Target, a BolA family transcriptional regulator from Erythrobacter (possibly one domain of it): MPMSAREIEDAILAALPGAVVELTDLAGDDDHWAAKVTAPQFAGLSRVAQHKLVYNALGGRMGGVLHALQVTTAVPT

Starting binder, a nanobody (VHH): EVQLVESGGGLVQPGGSLRLSCVGSGRVSISDGAGWYRQAPGQEPEFLARIASGGDTLYADSVKGRFTISRDLAKSTVYLQMDYLKPEDTAVYYCNALVRDEMRFAWGQGTQVTVSS

Co-folded model of the target and the binder:
């Protein structure tokens, strides 16, 4: 079952309070998303660690529900 | 286990100062970065400050110049010095730190700060 934009945003914000999440529905199908996540928690972490934090926020949904999430991460200025 | 414990909150008059402490134990890694947030009733959590791996600091514009984050790695503690407090600073203050084995942030229980005359 695909996640809605709101469900994705809510999961990310619950794990990374203060984050700004910008979602784009790449195919208009609620199944293929690009997410740009800007979070202060990313400061000092590698790009890989930053991406892992985003995917972990979506937890047990990655293997069965959310197959095509493209993640970009940034540190607030 | 994973534990973060905040302390140092209380009631203070406008213009006053408080120093918050956050002690990490178990699998929490203060050295991989730690931060402070606050949440007032009916509001979303607000980022305040982070001290990153290596010691570099990042502050929200709303508190820059008034709040200072620091740490003592030997004590597994991160601090938030809050100066020139305003009624708008009234909130529950939370710290967080990374649990690297799980790649997630652990959070403390919070400490109440009330700024009121």
């Amino acid at each position: 079952m695909p996640m809605s934009a709101r469900e994705i945003e809510d999961a990310i914000l619950a794990a990374l309070p203060g984050a700004v999440v910008e979602l784009t529905d790449l195919a208009g199908d609620d199944d293929h998303w690009a997410a740009k996540v800007t979070a202060p928690q990313f400061a000092g972490l590698s790009r890989v660690a930053q991406h892992k934090l985003v995917y972990n926020a979506l937890g047990g949904r990655m293997g069965g529900v959310l197959h095509a999430l493209q993640v970009t991460t940034a540190v607030p200025t | 286990e994973v534990q973060l414990v905040e302390s140092g909150g209380g009631l203070v008059q406008p213009g006053g100062s408080l120093r918050l402490s956050c002690v990490g134990s178990g699998r929490v890694s203060i050295s991989d970065g730690a931060g402070w947030y606050r949440q007032a009733p009916g509001q979303e959590p607000e980022f305040l400050a982070r001290i990153a791996s290596g010691g570099d600091t990042l502050y929200a514009d709303s508190v820059k110049g008034r709040f200072t984050i620091s740490r003592d790695l030997a004590k597994s503690t991160v601090y938030l010095q809050m100066d020139y407090l305003k009624p708008e600073d009234t909130a529950v203050y939370y710290c967080n730190a990374l649990v690297r084995d799980e790649m997630r942030f652990a959070w403390g229980q919070g400490t109440q700060v009330t700024v009121s005359s």

Numbering runs sequentially along each chain, not by an antibody scheme. Every structure and effect here is computed, and none rests on a binding measurement.

The site combines helical target residues, including P40, Q41, K52, L53 and N56, with loop residues such as L16, P17 and A43. The binder's framework supplies Y37, P45 and W107 against target P17, and F47 against target P40. Y37 also hydrogen-bonds to target Q41. CDR2 lies along target P40 to G44, while CDR3 reaches target L16, Q41 and the stretch from A49 to N56.

Each round makes replacements in the baseline, meaning the best binder so far.

## Round 1

For binding to the target, S to P at position 53 with M to G at position 103 is predicted to be harmful. In the baseline, binder S53 in CDR2 grazes target G44. Binder M103 in CDR3 rests against target A49, K52 and L53, and its backbone hydrogen-bonds to target N56. Glycine removes that side chain and proline restricts the CDR2 backbone, but the variant has no reliable pose to show which matters.

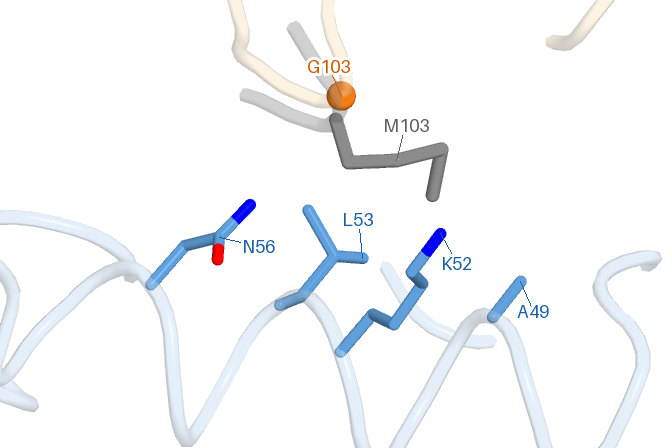
M to G at position 103, overlaid on the baseline pose near target A49, K52, L53 and N56, with the old side chain gray, the new one orange and target residues blue. In every panel, a dashed line is a polar contact in that particular model; the text counts only contacts that most of the models share.

## Round 2

The variant with S to D at position 53 and M to I at position 103 gives predicted affinity parity. Binder D53 brushes target G44 as serine does. Binder I103 keeps methionine's contacts with target A49, K52 and L53 and the backbone bond to N56. One medium hydrophobic side chain appears to stand in for another, and the baseline stays.

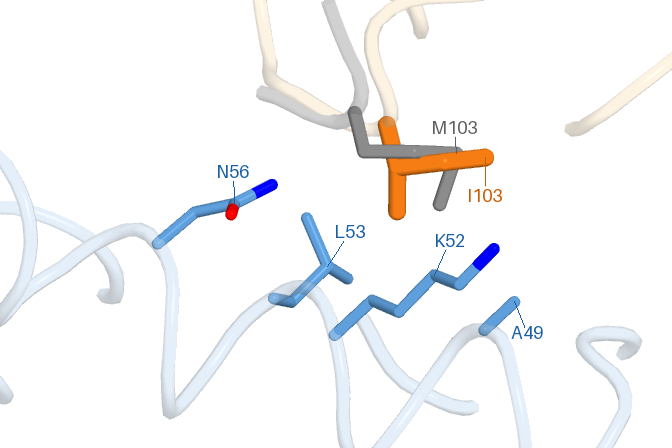
M to I at position 103, with target A49, K52, L53 and N56.

## Round 3

Applied to the baseline, A to L at position 52 with M to W at position 103 disfavors binding in the model. Binder A52 in CDR2 only skims target A43 and G44, and M103 already lies against target A49, K52 and L53. Both replacements add bulk, so crowding is plausible, though no dependable pose emerges to confirm it.

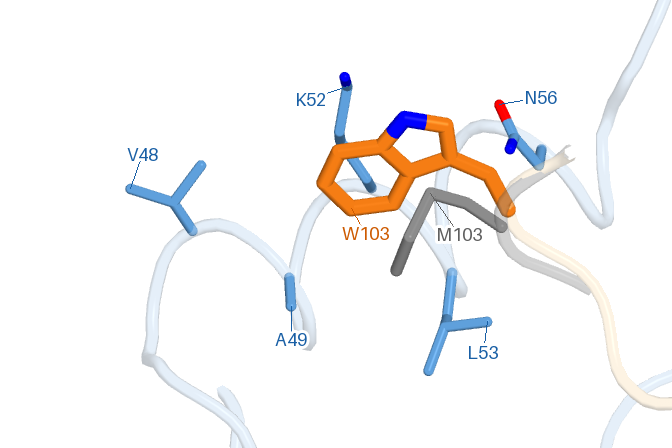
M to W at position 103, overlaid on the baseline pose near target V48, A49, K52, L53 and N56.

## Round 4

Against the baseline, R to H at position 50 with M to G at position 103 likely wins on predicted binding. Binder R50 in CDR2 contacts target Q41 and hydrogen-bonds to the backbone of A43. H50 gives up that bond and sets its compact ring against target P40 and Q41. Binder G103 loses methionine's packing but keeps the backbone bond to target N56, and binder L98 in CDR3 now reaches target L45.

The shorter side chains may let the surfaces settle together differently, though neither replacement can take the credit alone. Both carry forward.

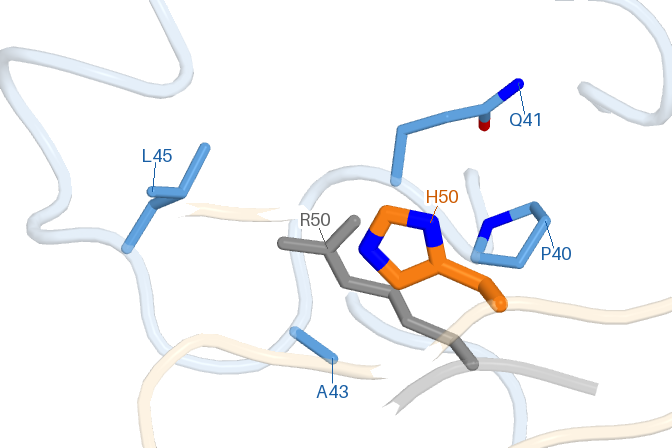
R to H at position 50, with target P40, Q41, A43 and L45.

## Round 5

The binder with H to N at position 50 is predicted to underperform the baseline by a wide margin. It cannot be placed reliably on the target. Asparagine keeps some of histidine's hydrogen-bonding ability but lacks the ring, which suggests that a flat surface against target P40 and Q41 matters.

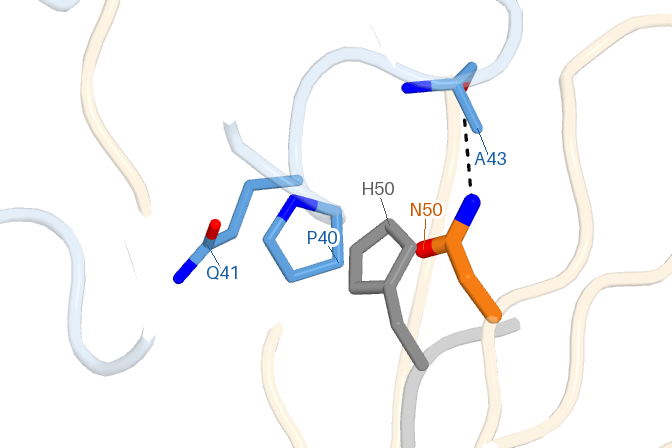
H to N at position 50, with target P40, Q41 and A43.

## Round 6

D to Y at position 32 and S to A at position 53 on the binder: predicted binding is far down versus the baseline. In this baseline, binder S53 hydrogen-bonds to the backbone of target G44, and D32 in CDR1 just reaches target L45. Alanine removes the hydroxyl, while tyrosine swaps a small acid for a large ring. Either could contribute, and no trustworthy pose separates them.

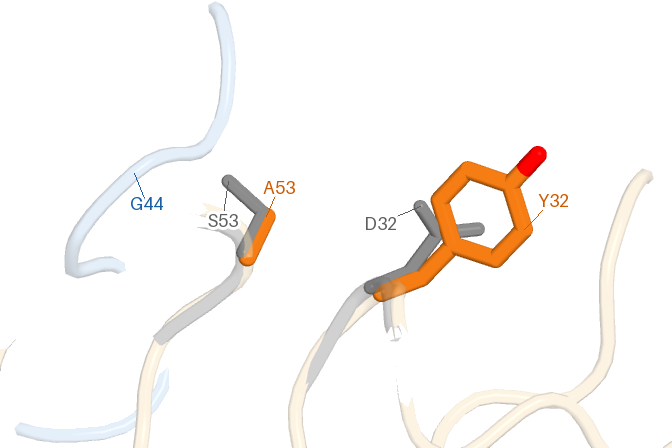
S to A at position 53 and D to Y at position 32, overlaid on the baseline pose near target G44.

## Round 7

For binding to the target, D to W at position 32 is predicted to be very harmful. A large hydrophobic ring might seem a good partner for target L45, which binder D32 hardly touches, yet the variant finds no settled pose. Together with round 6, this suggests that the position has little room for aromatics or needs its aspartate.

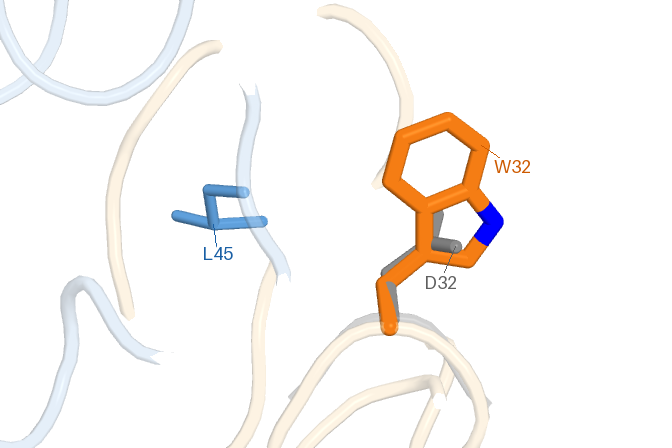
D to W at position 32, with target L45.

## Round 8

The variant with G to W at position 103 and R to I at position 104 gives a predicted affinity loss. Binder W103 adds packing against target A49 and K52 and keeps the backbone bond to N56. Binder I104 leans on target N56, whereas R104 only grazes target L53.

Elsewhere, binder L98 loses target L45 and binder F105 loses target L16. The new contacts at this end of CDR3 seem to come at the expense of more useful hydrophobic ones.

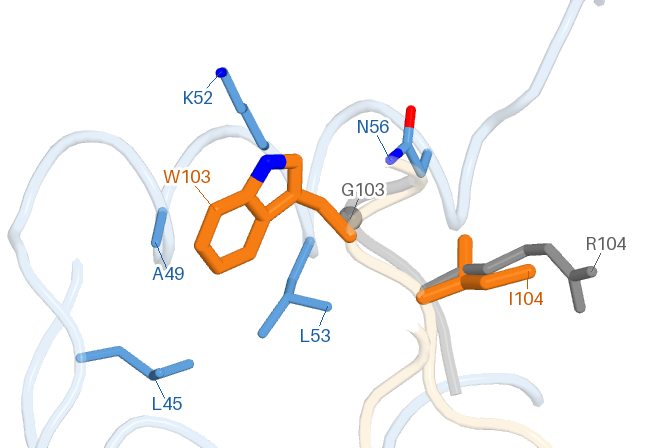
G to W at position 103 and R to I at position 104, with target L45, A49, K52, L53 and N56.

## Round 9

Applied to the baseline, S to M at position 53 with F to H at position 105 strongly disfavors binding in the model. No credible pose remains. Methionine cannot reproduce the serine's hydrogen bond to target G44. Binder F105 in CDR3 nestles against target L16, Q41 and L53, where a smaller, more polar ring probably suits the leucines less well. The two effects cannot be told apart.

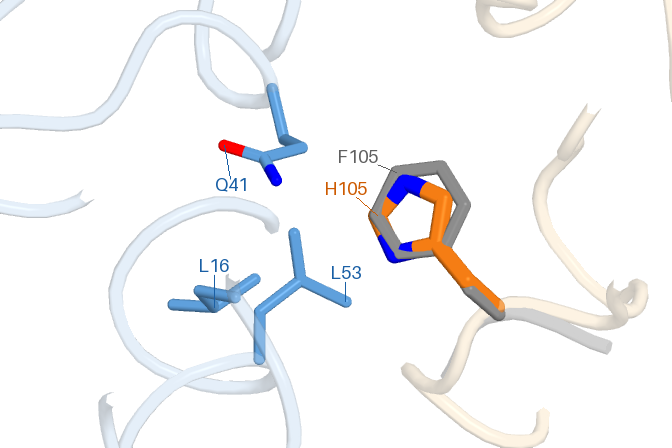
F to H at position 105, with target L16, Q41 and L53.

## Round 10

Against the baseline, A to Y at position 52 with S to H at position 53 likely loses heavily on predicted binding. Binder A52 now sits against target A43, and S53 bonds to the backbone of target G44. Such short side chains imply a close approach that two rings could obstruct, although the variant's placement is too uncertain to show this.

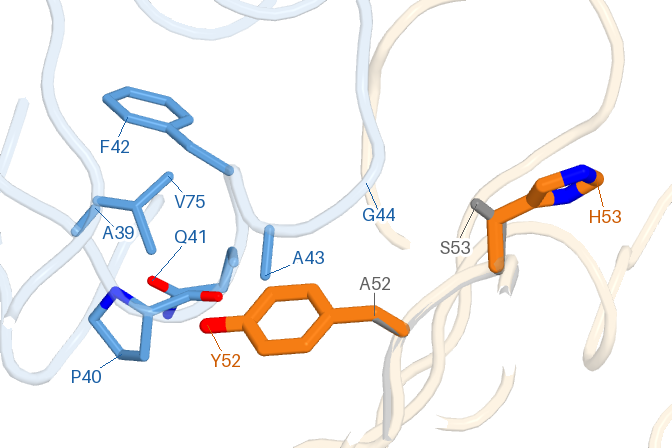
A to Y at position 52 and S to H at position 53, overlaid on the baseline pose near target P40, Q41, F42, A43 and G44.

## Round 11

The binder with L to H at position 58 is predicted to outbind the baseline. Binder L58 in CDR2 packs against target P40, while H58 makes only glancing contact with it. The contacts therefore do not explain the gain. As the only replacement, H58 earns the credit and carries forward.

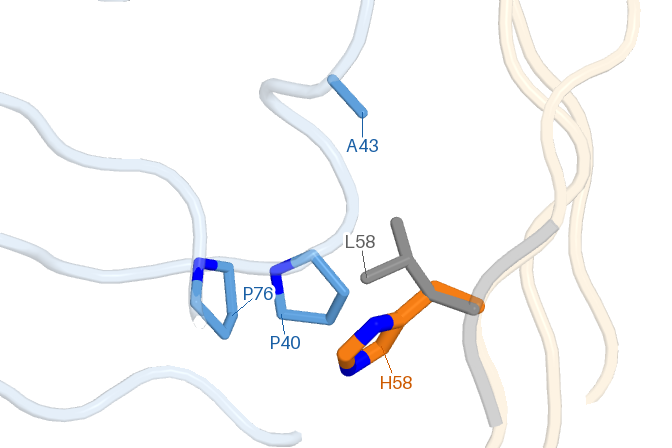
L to H at position 58, with target P40, A43 and P76.

## Round 12

S to P at position 53 and V to I at position 99 on the binder: predicted binding is up versus the baseline. With H58 in place, binder S53 merely brushes target A43 and G44. P53 presses its nonpolar ring against target G44 and L45, and may also steady CDR2. Position 99 in CDR3 has no lasting target contact with either side chain, so the contacts point to proline, though it is not tested alone.

Both replacements carry forward. P53 and G103 together fare worse in round 1, so their value apparently depends on the surrounding residues.

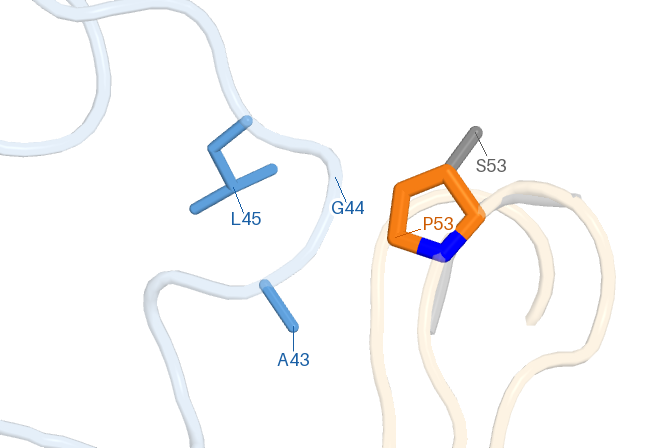
S to P at position 53, with target A43, G44 and L45.

## Round 13

For binding to the target, H to R at position 50 is predicted to be very harmful. Restoring the starting residue removes the ring from target P40 and Q41 and leaves no reliable pose. The long, charged side chain may no longer fit the remodelled interface. This isolates histidine's advantage over arginine in the present baseline.

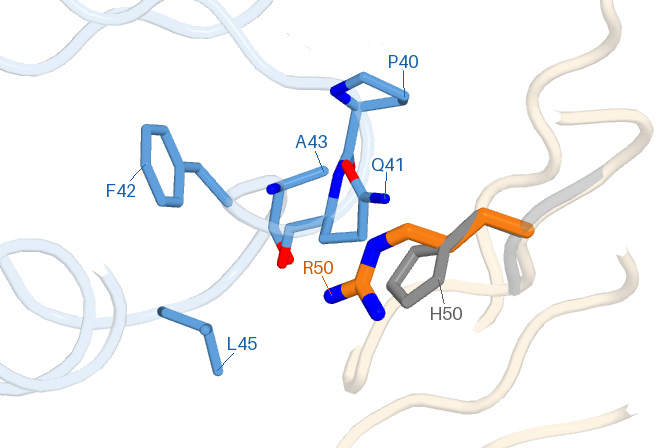
H to R at position 50, overlaid on the baseline pose near target P40, Q41, F42, A43 and L45.

## Round 14

The variant with H to N at position 50 and A to Y at position 52 gives a large predicted affinity loss. It takes the ring away from target P40 and Q41 and adds bulk where alanine meets target A43, and no convincing pose results. N50 is costly by itself in round 5, so this says little about tyrosine.

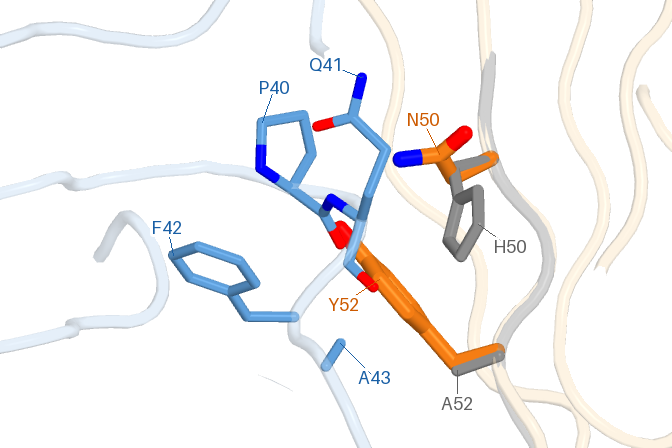
A to Y at position 52 and H to N at position 50, overlaid on the baseline pose near target P40, Q41, F42 and A43.

## Round 15

Applied to the baseline, L to F at position 98 strongly disfavors binding in the model. Binder L98 makes a leucine-to-leucine contact with target L45. Phenylalanine is also hydrophobic but is larger and flatter, and the variant has no dependable placement. Hydrophobicity alone seems insufficient here.

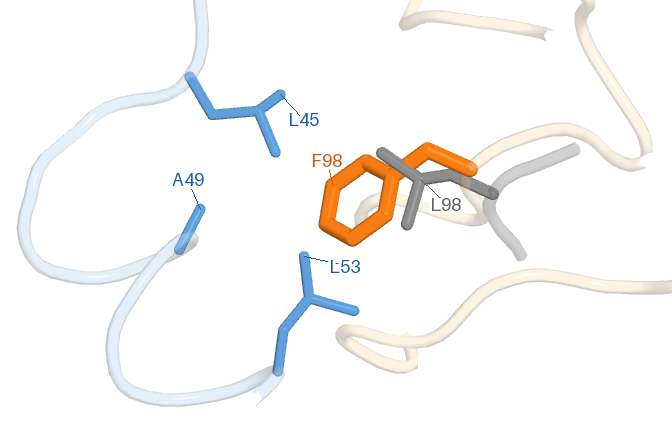
L to F at position 98, with target L45, A49 and L53.

## Round 16

Against the baseline, L to R at position 98 likely loses heavily on predicted binding. Arginine brings a long, charged side chain to the nonpolar contact with target L45, plausibly a mismatch in both shape and chemistry. Again the pose is unresolved.

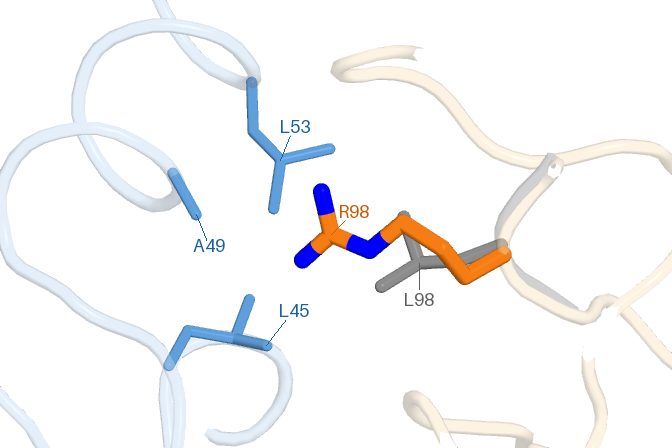
L to R at position 98, overlaid on the baseline pose near target L45, A49 and L53.

## Round 17

The binder with A to G at position 52 and F to R at position 105 is predicted to fall far short of the baseline. Glycine removes the methyl group that touches target A43, and arginine puts a charge where phenylalanine meets target L16, Q41 and L53. No firm pose emerges. As in round 9, the loss of F105 is a plausible cause, but it comes with another replacement.

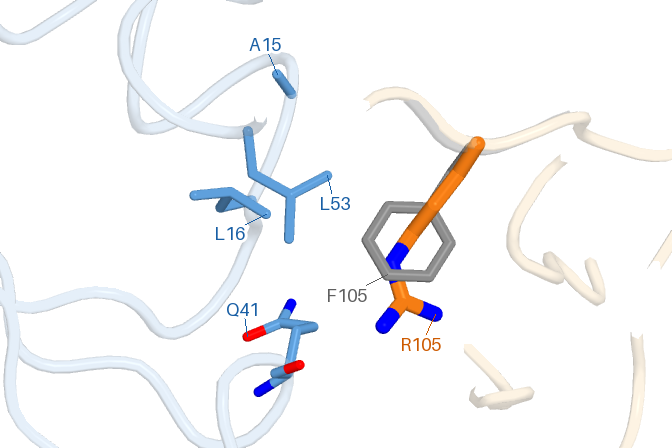
F to R at position 105, overlaid on the baseline pose near target A15, L16, Q41 and L53.

## Round 18

H to R at position 50 and H to F at position 58 on the binder: predicted binding is far down versus the baseline. Binder H50 covers target P40 and Q41, and in this baseline H58 packs against target P40 and P76. The variant cannot be positioned with any certainty. R50 alone does similar damage in round 13, so the effect of F58 remains open.

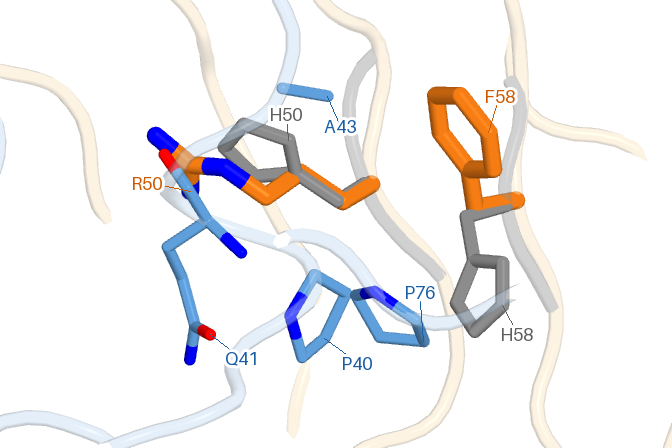
H to R at position 50 and H to F at position 58, overlaid on the baseline pose near target P40, Q41, A43 and P76.

## Round 19

For binding to the target, L to I at position 98 is predicted to be very harmful. Binder I98 loses target L45 and only grazes target L53. Binder H58 picks up target A43, which evidently does not compensate. Isoleucine matches leucine in size but branches nearer the backbone, so the results at this position all suggest a need for leucine's particular shape.

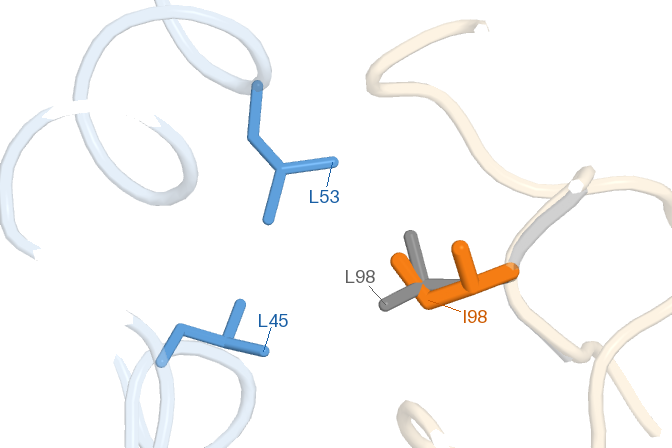
L to I at position 98, with target L45 and L53.

## What the target wants

The best design overall is the one from round 12: EVQLVESGGGLVQPGGSLRLSCVGSGRVSISDGAGWYRQAPGQEPEFLAHIAPGGDTHYADSVKGRFTISRDLAKSTVYLQMDYLKPEDTAVYYCNALIRDEGRFAWGQGTQVTVSS

It differs from the start by H50, P53, H58, I99 and G103. Its predicted binding is far better than the starting binder's, and its modelled interface is moderately certain.

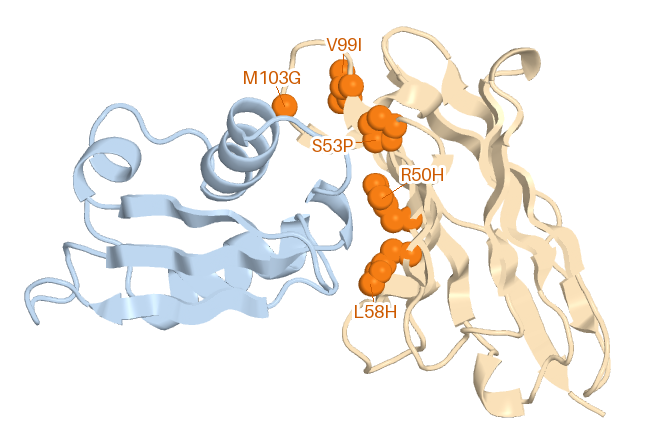
The whole final complex, with the target pale blue, the binder pale orange and the side chains that differ from the start as orange spheres.

The predictions favor a close fit built on rings and nonpolar contacts. On the binder's framework, Y37, P45 and W107 surround target P17, F47 meets target G18 and P40, and Y37 hydrogen-bonds to target Q41. These persist from the start but are never varied.

In CDR2, the predictions favor histidine at position 50 against target P40 and Q41, and histidine over leucine at 58, beside target P40 and P76. With less direct evidence, they favor alanine at 52 against target A43, and proline at 53 against target G44 and L45 once both histidines are present.

In CDR3, they favor leucine at 98 for target L45 and, more tentatively, phenylalanine at 105 for target L16, Q41 and L53. Binder positions 102 and 103 hydrogen-bond to target N56 through the backbone, so glycine can serve at 103.

The replacements to avoid, by these predictions, are asparagine or a return to arginine at 50, phenylalanine, arginine or isoleucine at 98, and tryptophan at 32. Bulk at 52, tryptophan at 103 and polar residues at 105 also accompany predicted losses, though only alongside other replacements.